# Designing a minibinder for a Marinifilum WG repeat-containing protein

Our target is a WG repeat-containing protein from Marinifilum, or possibly one domain of it.

Target sequence: MKTLLNLILLVLSSIAVYSQADYRKTYEYGEYQEDWAKVKSITGTYGMIDRSGKEVVPAVYKKIEKFTRDNGNLALVKSITGEYGMIDKNGKEVVPANYSKIGSFNELGKGLALVKSIVGTYGLIDKNGKEVVPANYS

Starting binder: SNLSKEERNSPMFPFLMDIAKLLLKAIDEFTESGSDNTDAFAKEFLKSIGMDPNSPPGQHVAEELRMVGEQALKEYREANQ

Here is the predicted structure of the unmutated complex.
């Protein structure tokens, strides 16, 4: 018997396979850093490959912004549901894409960024992605 | 589970969970709309996540989404008798 849940899992499995398949588009190297090229999956999400063709950032983001010194050489990423996170120059997701907003690390002048949770509460993160003040405050 | 550290830190799982949340919302909207057009349901969902419904991968997932729509209508009707 096919249940709705089993059919949903079948869809997710197929999408997972296709997000890791051939890219719809590969952009120019050097836009983000010299050895990276942005790629667009057939699901329309963005990732990054290096010059050997290795995927250094999985193609799971709706948007990937450029690295900035003001954000500790991190780049903002946006999930398909619109939540923000941050990746480092090795492609590691230092801040999970779980926040409705991430402020600038220079805004408070202490290497801390204001974050807003998906339920609208506020907290503070450091440049390593640690919630030094948990996102529990209205 | 014996997932590697790399797998546990991968953004693929949150991405798939986001897709699941979007699909569950689309199912609720479909069943409440009064429509029984599962082909339109499948194509509209694929477009909403950026997948081309006319590509071979999109056609494959569209067939699976039609099955989701048919099963969702069946369960919705049984729950509302």
């Amino acid at each position: 018997m096919k249940t709705l849940l089993n059919l949903i899992l079948l869809v997710l499995s197929s999408i997972a396979v296709y997000s890791q398949a051939d890219y719809r588009k590969t952009y120019e190297y050097g836009e983000y850093q010299e050895d990276w090229a942005k790629v667009k999956s057939i699901t329309g999400t963005y990732g990054m490959i290096d010059r050997s063709g290795k995927e250094v950032v999985p193609a799971v983001y709706k948007k990937i912004e450029k690295f900035t010194r003001d954000n500790g050489n991190l780049a903002l990423v946006k999930s398909i549901t619109g939540e923000y996170g941050m990746i480092d120059k090795n492609g590691k997701e230092v801040v999970p894409a779980n926040y409705s907003k991430i402020g600038s690390f220079n805004e408070l002048g202490k290497g801390l960024a204001l974050v807003k949770s998906i339920v609208g509460t506020y907290g503070l993160i450091d440049k390593n992605g640690k919630e030094v003040v948990p996102a529990n405050y209205s | 589970s014996n997932l590697s550290k790399e797998e546990r830190n991968s953004p693929m799982f949150p991405f798939l969970m986001d897709i699941a949340k979007l699909l569950l919302k689309a199912i609720d909207e479909f069943t409440e709309s009064g429509s029984d057009n599962t082909d339109a349901f499948a194509k509209e969902f694929l477009k909403s996540i950026g997948m081309d419904p006319n590509s071979p991968p999109g056609q494959h997932v569209a067939e699976e989404l039609r099955m989701v729509g048919e099963q969702a209508l069946k369960e919705y009707r049984e729950a509302n008798q």

Every structure and binding effect we discuss is predicted by computation, and none is measured.

## 1. Asp52Lys

Applied to this binder, Asp52Lys is predicted to be neutral for binding. The loop aspartate has no lasting contact with the target. Lysine reaches the target's Arg24, but that brings two positive charges together, which may cancel any benefit of touching. We keep the starting design as the running best.

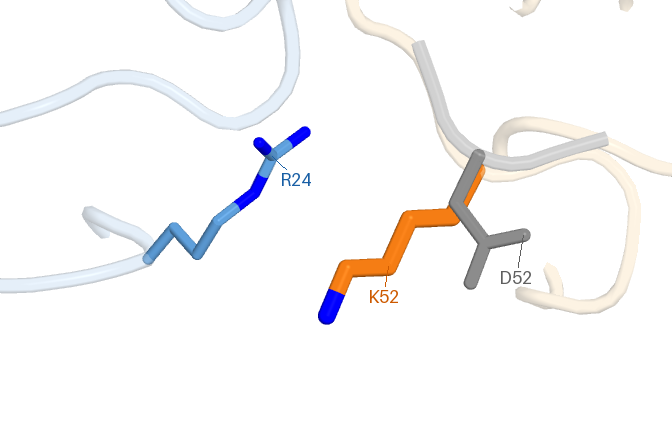
Asp52Lys beside target Arg24, with the old side chain in gray, the new one in orange and target residues in blue. In every panel, a dashed line is a polar contact in that particular model; only those that persist from model to model count as bonds in the text.

## 2. Leu16Ile

Leu16Ile is expected to leave the complex about as strong as before. In the binder's first helix, leucine rests on target Ala16, and isoleucine reaches Leu12 as well. Either hydrophobic shape seems to serve, so leucine stays.

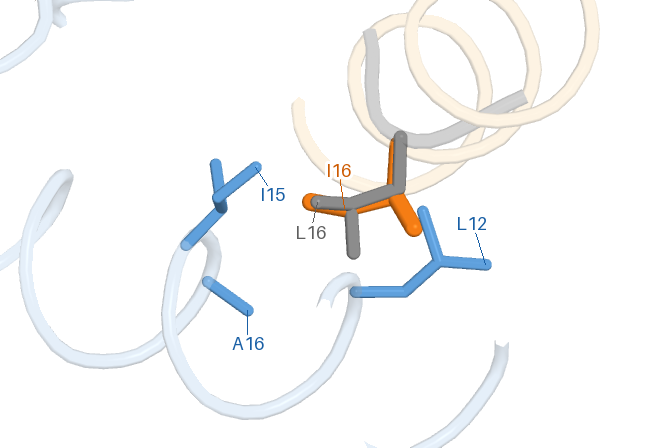
Leu16Ile with target Leu12, Ile15 and Ala16.

## 3. Val61Leu

Predicted binding under Val61Leu is preserved. From the third helix, valine touches target Tyr18, while the longer leucine also meets Ser14 and Ile15. Elsewhere, binder Met12 gains target Ala16, and binder Met51 loses Tyr18. The changes may offset one another, and we keep valine.

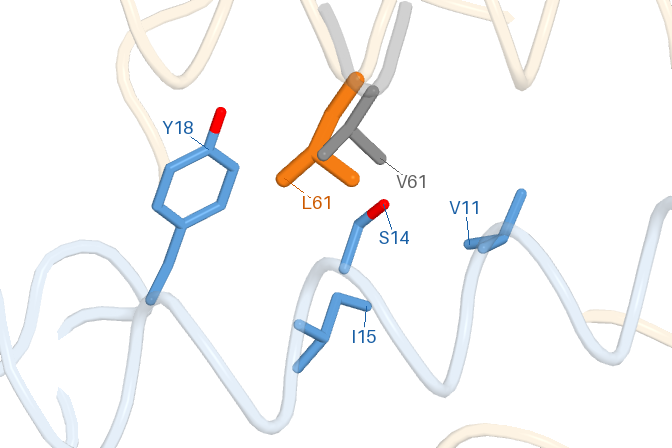
Val61Leu with target Val11, Ser14, Ile15 and Tyr18.

## 4. Ala72Trp

The Ala72Trp variant's predicted affinity probably stays level with the running best. For all its bulk, tryptophan in the third helix finds only alanine's partner, target Leu4. Binder Val68 gains target Ile8, but binder Leu23 and Ile27 lose contacts, and Glu75 loses its hydrogen bond. We keep alanine.

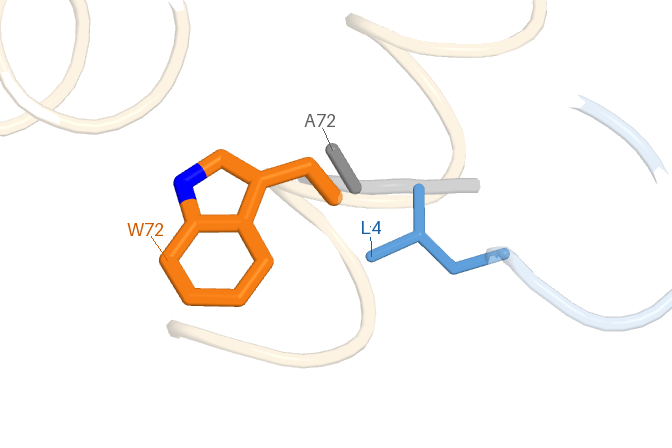
Ala72Trp next to target Leu4.

## 5. Gly50Met

Gly50Met is predicted to be neutral for binding the target. This loop glycine hydrogen-bonds through its backbone to target Arg24. Methionine gives that up and lies against target Lys62, while binder Met51 slips off target Tyr18. It looks like an even trade, and glycine remains.

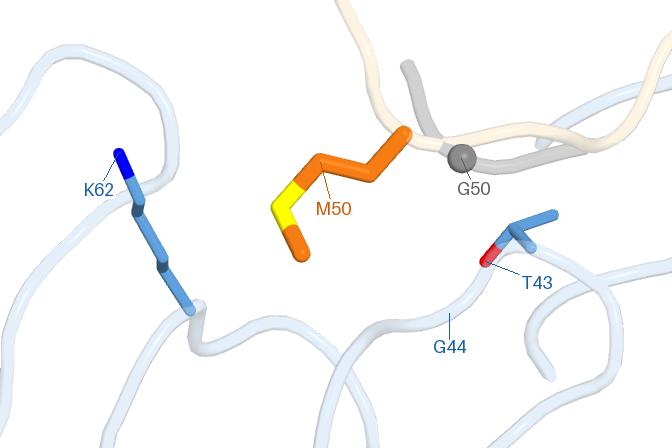
Gly50Met with target Thr43, Gly44 and Lys62.

## 6. Leu23Glu

Note that Leu23Glu is expected to leave the strength of the complex essentially unchanged. Both residues reach from the first helix to target Ile8 and Val11. We might expect a charge to be costly beside those hydrophobic groups, but perhaps glutamate's carbon stem supplies enough contact. Leucine stays.

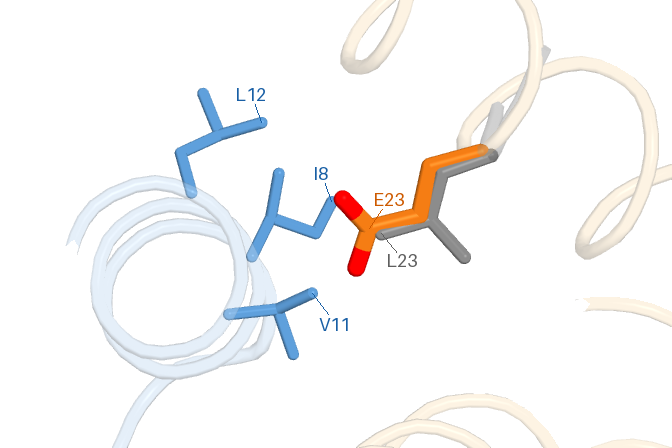
Leu23Glu with target Ile8, Val11 and Leu12.

## 7. Glu75Leu

Under Glu75Leu, modelled binding is maintained. Late in the third helix, glutamate hydrogen-bonds to the backbone of target Leu4. Leucine cannot make that bond and leans on Leu4 instead. Neither arrangement has a clear advantage, so we keep glutamate.

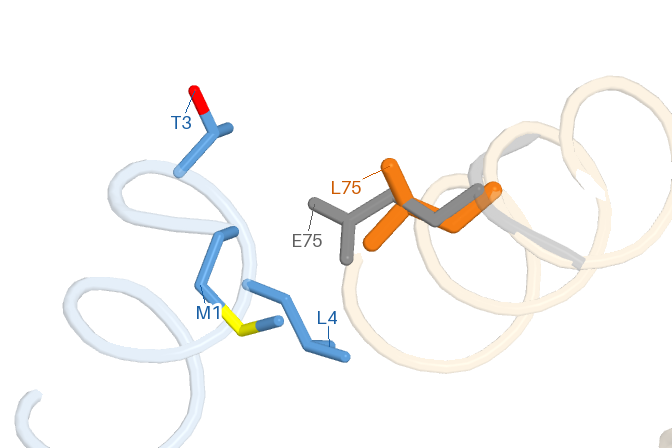
Glu75Leu with target Met1, Thr3 and Leu4.

## 8. Leu22Gln

With Leu22Gln, computed affinity probably holds level with the running best. Leucine in the first helix sits against target Thr81, whereas polar glutamine only grazes Ile80. Binder Phe15 loses target Ile15, and binder His60 loses its hydrogen bond to target Tyr18. Possibly in compensation, binder Asp18 is no longer close to the like-charged target Glu83. Leucine remains.

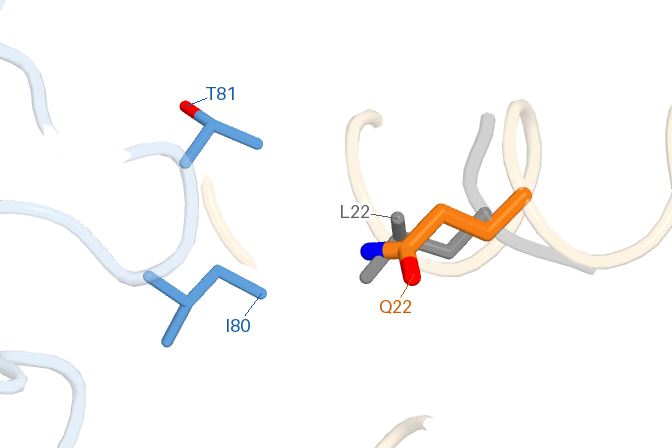
Leu22Gln with target Ile80 and Thr81.

## 9. Glu75Asp

Applied to the running best, Glu75Asp is predicted to be neutral. The shorter acid loses the hydrogen bond to target Leu4 and hardly reaches that residue. Together with the leucine variant, this suggests that the bond contributes little. We carry on with glutamate.

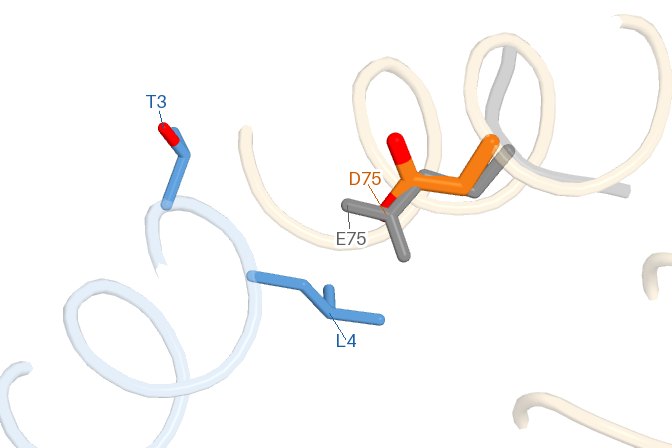
Glu75Asp near target Thr3 and Leu4.

## 10. Ala20Glu

Ala20Glu is expected to strengthen the complex. Alanine in the first helix touches target Leu12, and so does glutamate, with no new salt bridge or hydrogen bond to the target. The contacts do not explain this gain. The mutation joins the running best.

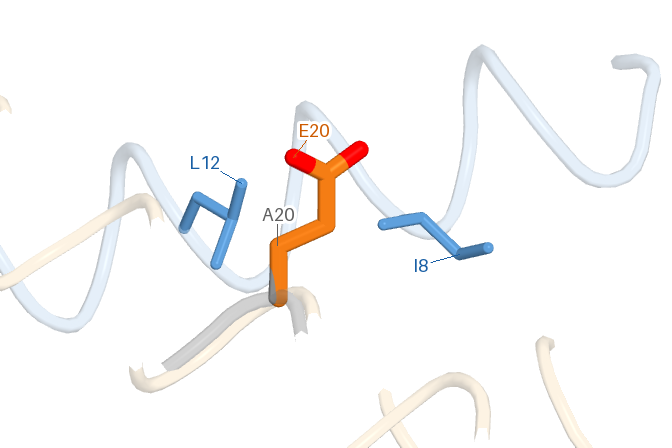
Ala20Glu with target Ile8 and Leu12.

## 11. Pro14Lys

Predicted binding under Pro14Lys is greatly improved. Proline, in the first helix, has no stable contact with the target. Lysine forms a salt bridge with target Glu83 and a hydrogen bond to the backbone of Ala97.

Why might that matter so much? The binder's own Asp18 has been sitting near Glu83, and a positive charge could ease their repulsion. Removing proline may also steady the helix, though we cannot separate these effects. We carry Lys14 forward with Glu20.

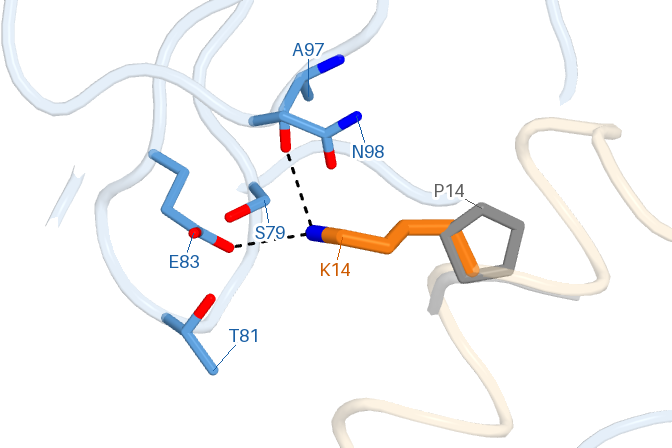
Pro14Lys with target Ser79, Thr81, Glu83, Ala97 and Asn98.

## 12. Met51Trp

The Met51Trp variant's predicted affinity probably sinks below the running best. The loop methionine lies against target Tyr18 and Thr43. Tryptophan keeps both and adds Ile15, while binder Glu75 settles against target Leu4. Those extra contacts do not account for the loss, though a rigid ring may fit less comfortably than a flexible chain. We keep methionine.

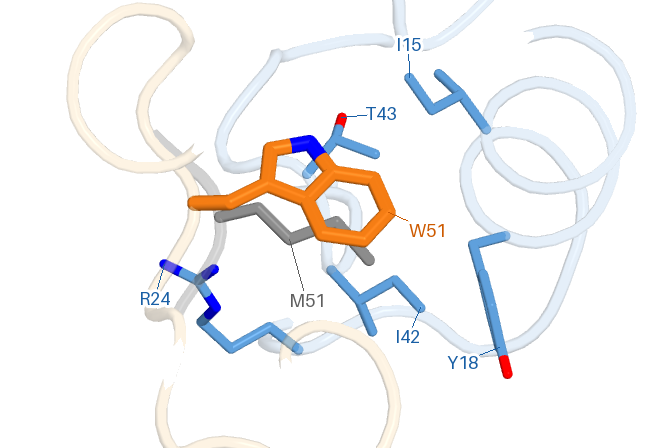
Met51Trp with target Ile15, Tyr18, Arg24, Ile42 and Thr43.

## 13. Ile19Leu

Ile19Leu is predicted to be neutral for binding. From the first helix, isoleucine spans target Leu12 and Ile80. Leucine keeps Ile80 and trades Leu12 for Ile15, which binder Val61 now touches too. This hydrophobic patch appears to accept either isomer, and isoleucine stays.

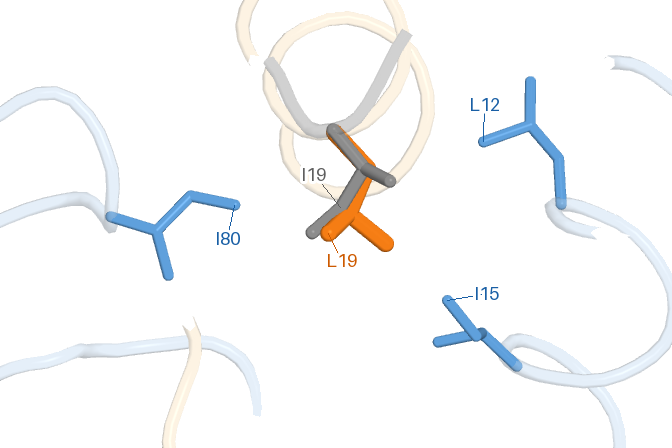
Ile19Leu with target Leu12, Ile15 and Ile80.

## 14. Gln71Trp

We expect Gln71Trp to leave the complex roughly as stable as it was. Glutamine in the third helix touches target Thr3, Leu4 and Leu7, and tryptophan lets go of Leu4. Binder Glu75 exchanges its hydrogen bond to Leu4 for simple contact. The large ring brings no evident benefit, so glutamine remains.

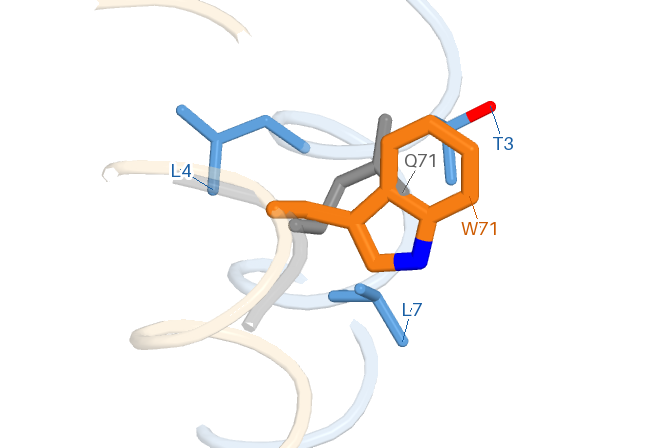
Gln71Trp with target Thr3, Leu4 and Leu7.

## 15. Ala72Thr

Computed binding under Ala72Thr is preserved. Alanine rests on target Leu4, which threonine only brushes. With tryptophan also tolerated, this position seems to have little influence. We stay with alanine.

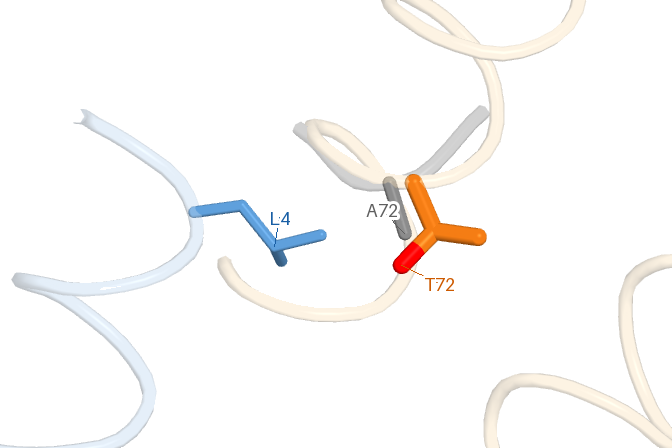
Ala72Thr beside target Leu4.

## 16. Met12Ala

The Met12Ala variant is predicted to bind about as well as the running best. Methionine in the first helix contacts target Gln20 and Val60, while alanine scarcely reaches Val60. Binder Ile19 and Val61 both gain contact with target Ile15, which may make up the difference. We keep methionine.

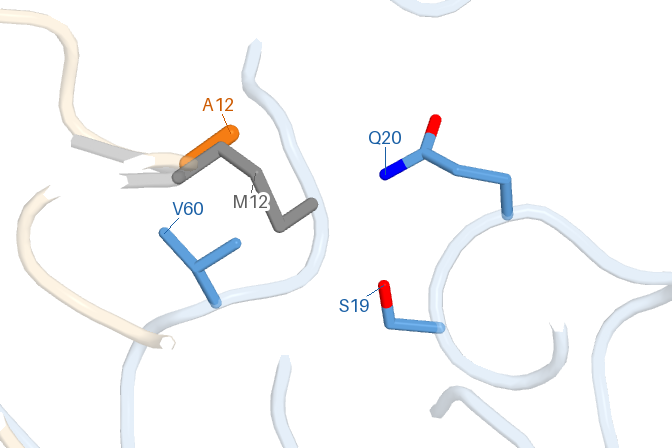
Met12Ala with target Ser19, Gln20 and Val60.

## 17. Pro11Met

Applied to this binder, Pro11Met is predicted to be beneficial. In the running best, this first-helix proline touches target Pro58 and Glu93. Methionine keeps Pro58 and meets Tyr61 in place of Glu93, plausibly a good match between a flexible, nonpolar chain and two rings.

The binder's N-terminus also engages: Ser1 touches target Val56, and Asn2 lies against target Asn90 and hydrogen-bonds to it. Either effect could contribute, and we adopt the mutation.

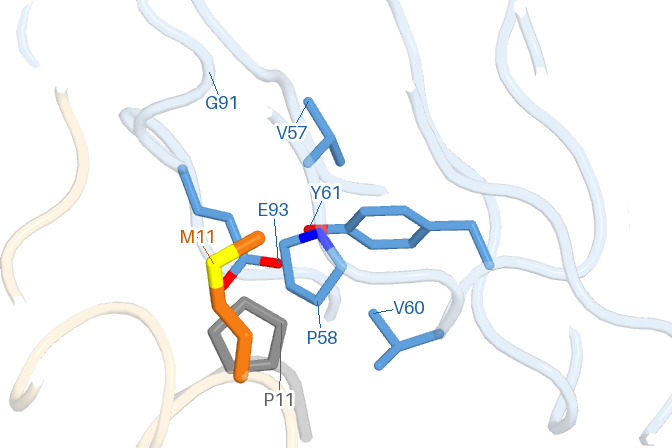
Pro11Met with target Val57, Pro58, Val60, Tyr61, Gly91 and Glu93.

## What this target wants from a binder

Our best design combines Ala20Glu, Pro14Lys and Pro11Met. It is predicted to bind far better than the start, with a confidently modelled interface.

Final binder: SNLSKEERNSMMFKFLMDIEKLLLKAIDEFTESGSDNTDAFAKEFLKSIGMDPNSPPGQHVAEELRMVGEQALKEYREANQ

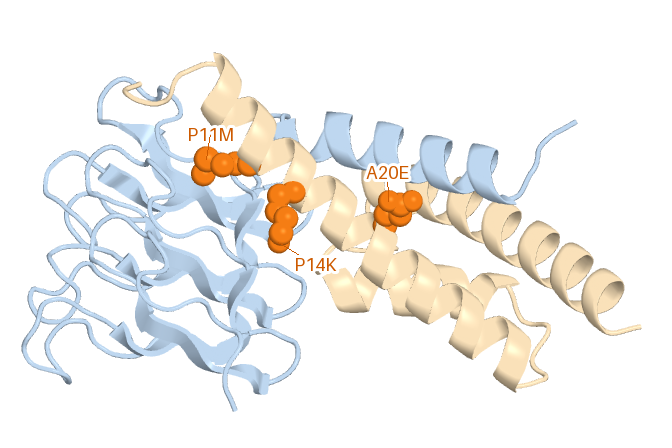
The final complex, with the target in pale blue, the binder in pale orange and the mutated side chains as orange spheres.

The predictions favor a largely hydrophobic grip on the target's N-terminal helix and the surface beside it. Binder Phe15 and Ile19 bridge target Ile15 and Ile80, while binder Leu23, Ile27, Leu65 and Val68 cover target Leu7, Ile8 and Val11. Binder Met51, Pro57, His60 and Val61 surround target Tyr18. Polar links include binder Arg8 to target Glu55 and binder Glu64 to target Ser14. Many of these positions are untested, so we infer their roles from the model.

The clearest predicted gain comes from lysine at binder position 14, facing target Glu83. The predictions also favor methionine at 11, against target Pro58 and Tyr61, and glutamate at 20, for reasons that remain unclear. They tolerate the substitutions tried at 12, 16, 19, 22, 23, 50, 52, 61, 71, 72 and 75, taken one at a time.

They disfavor tryptophan at 51 and give no reward for it at 71 or 72. So avoid adding bulk just to touch more of the target. The predictions favor keeping the hydrophobic grip and adding side chains that complement their neighbours in charge or shape.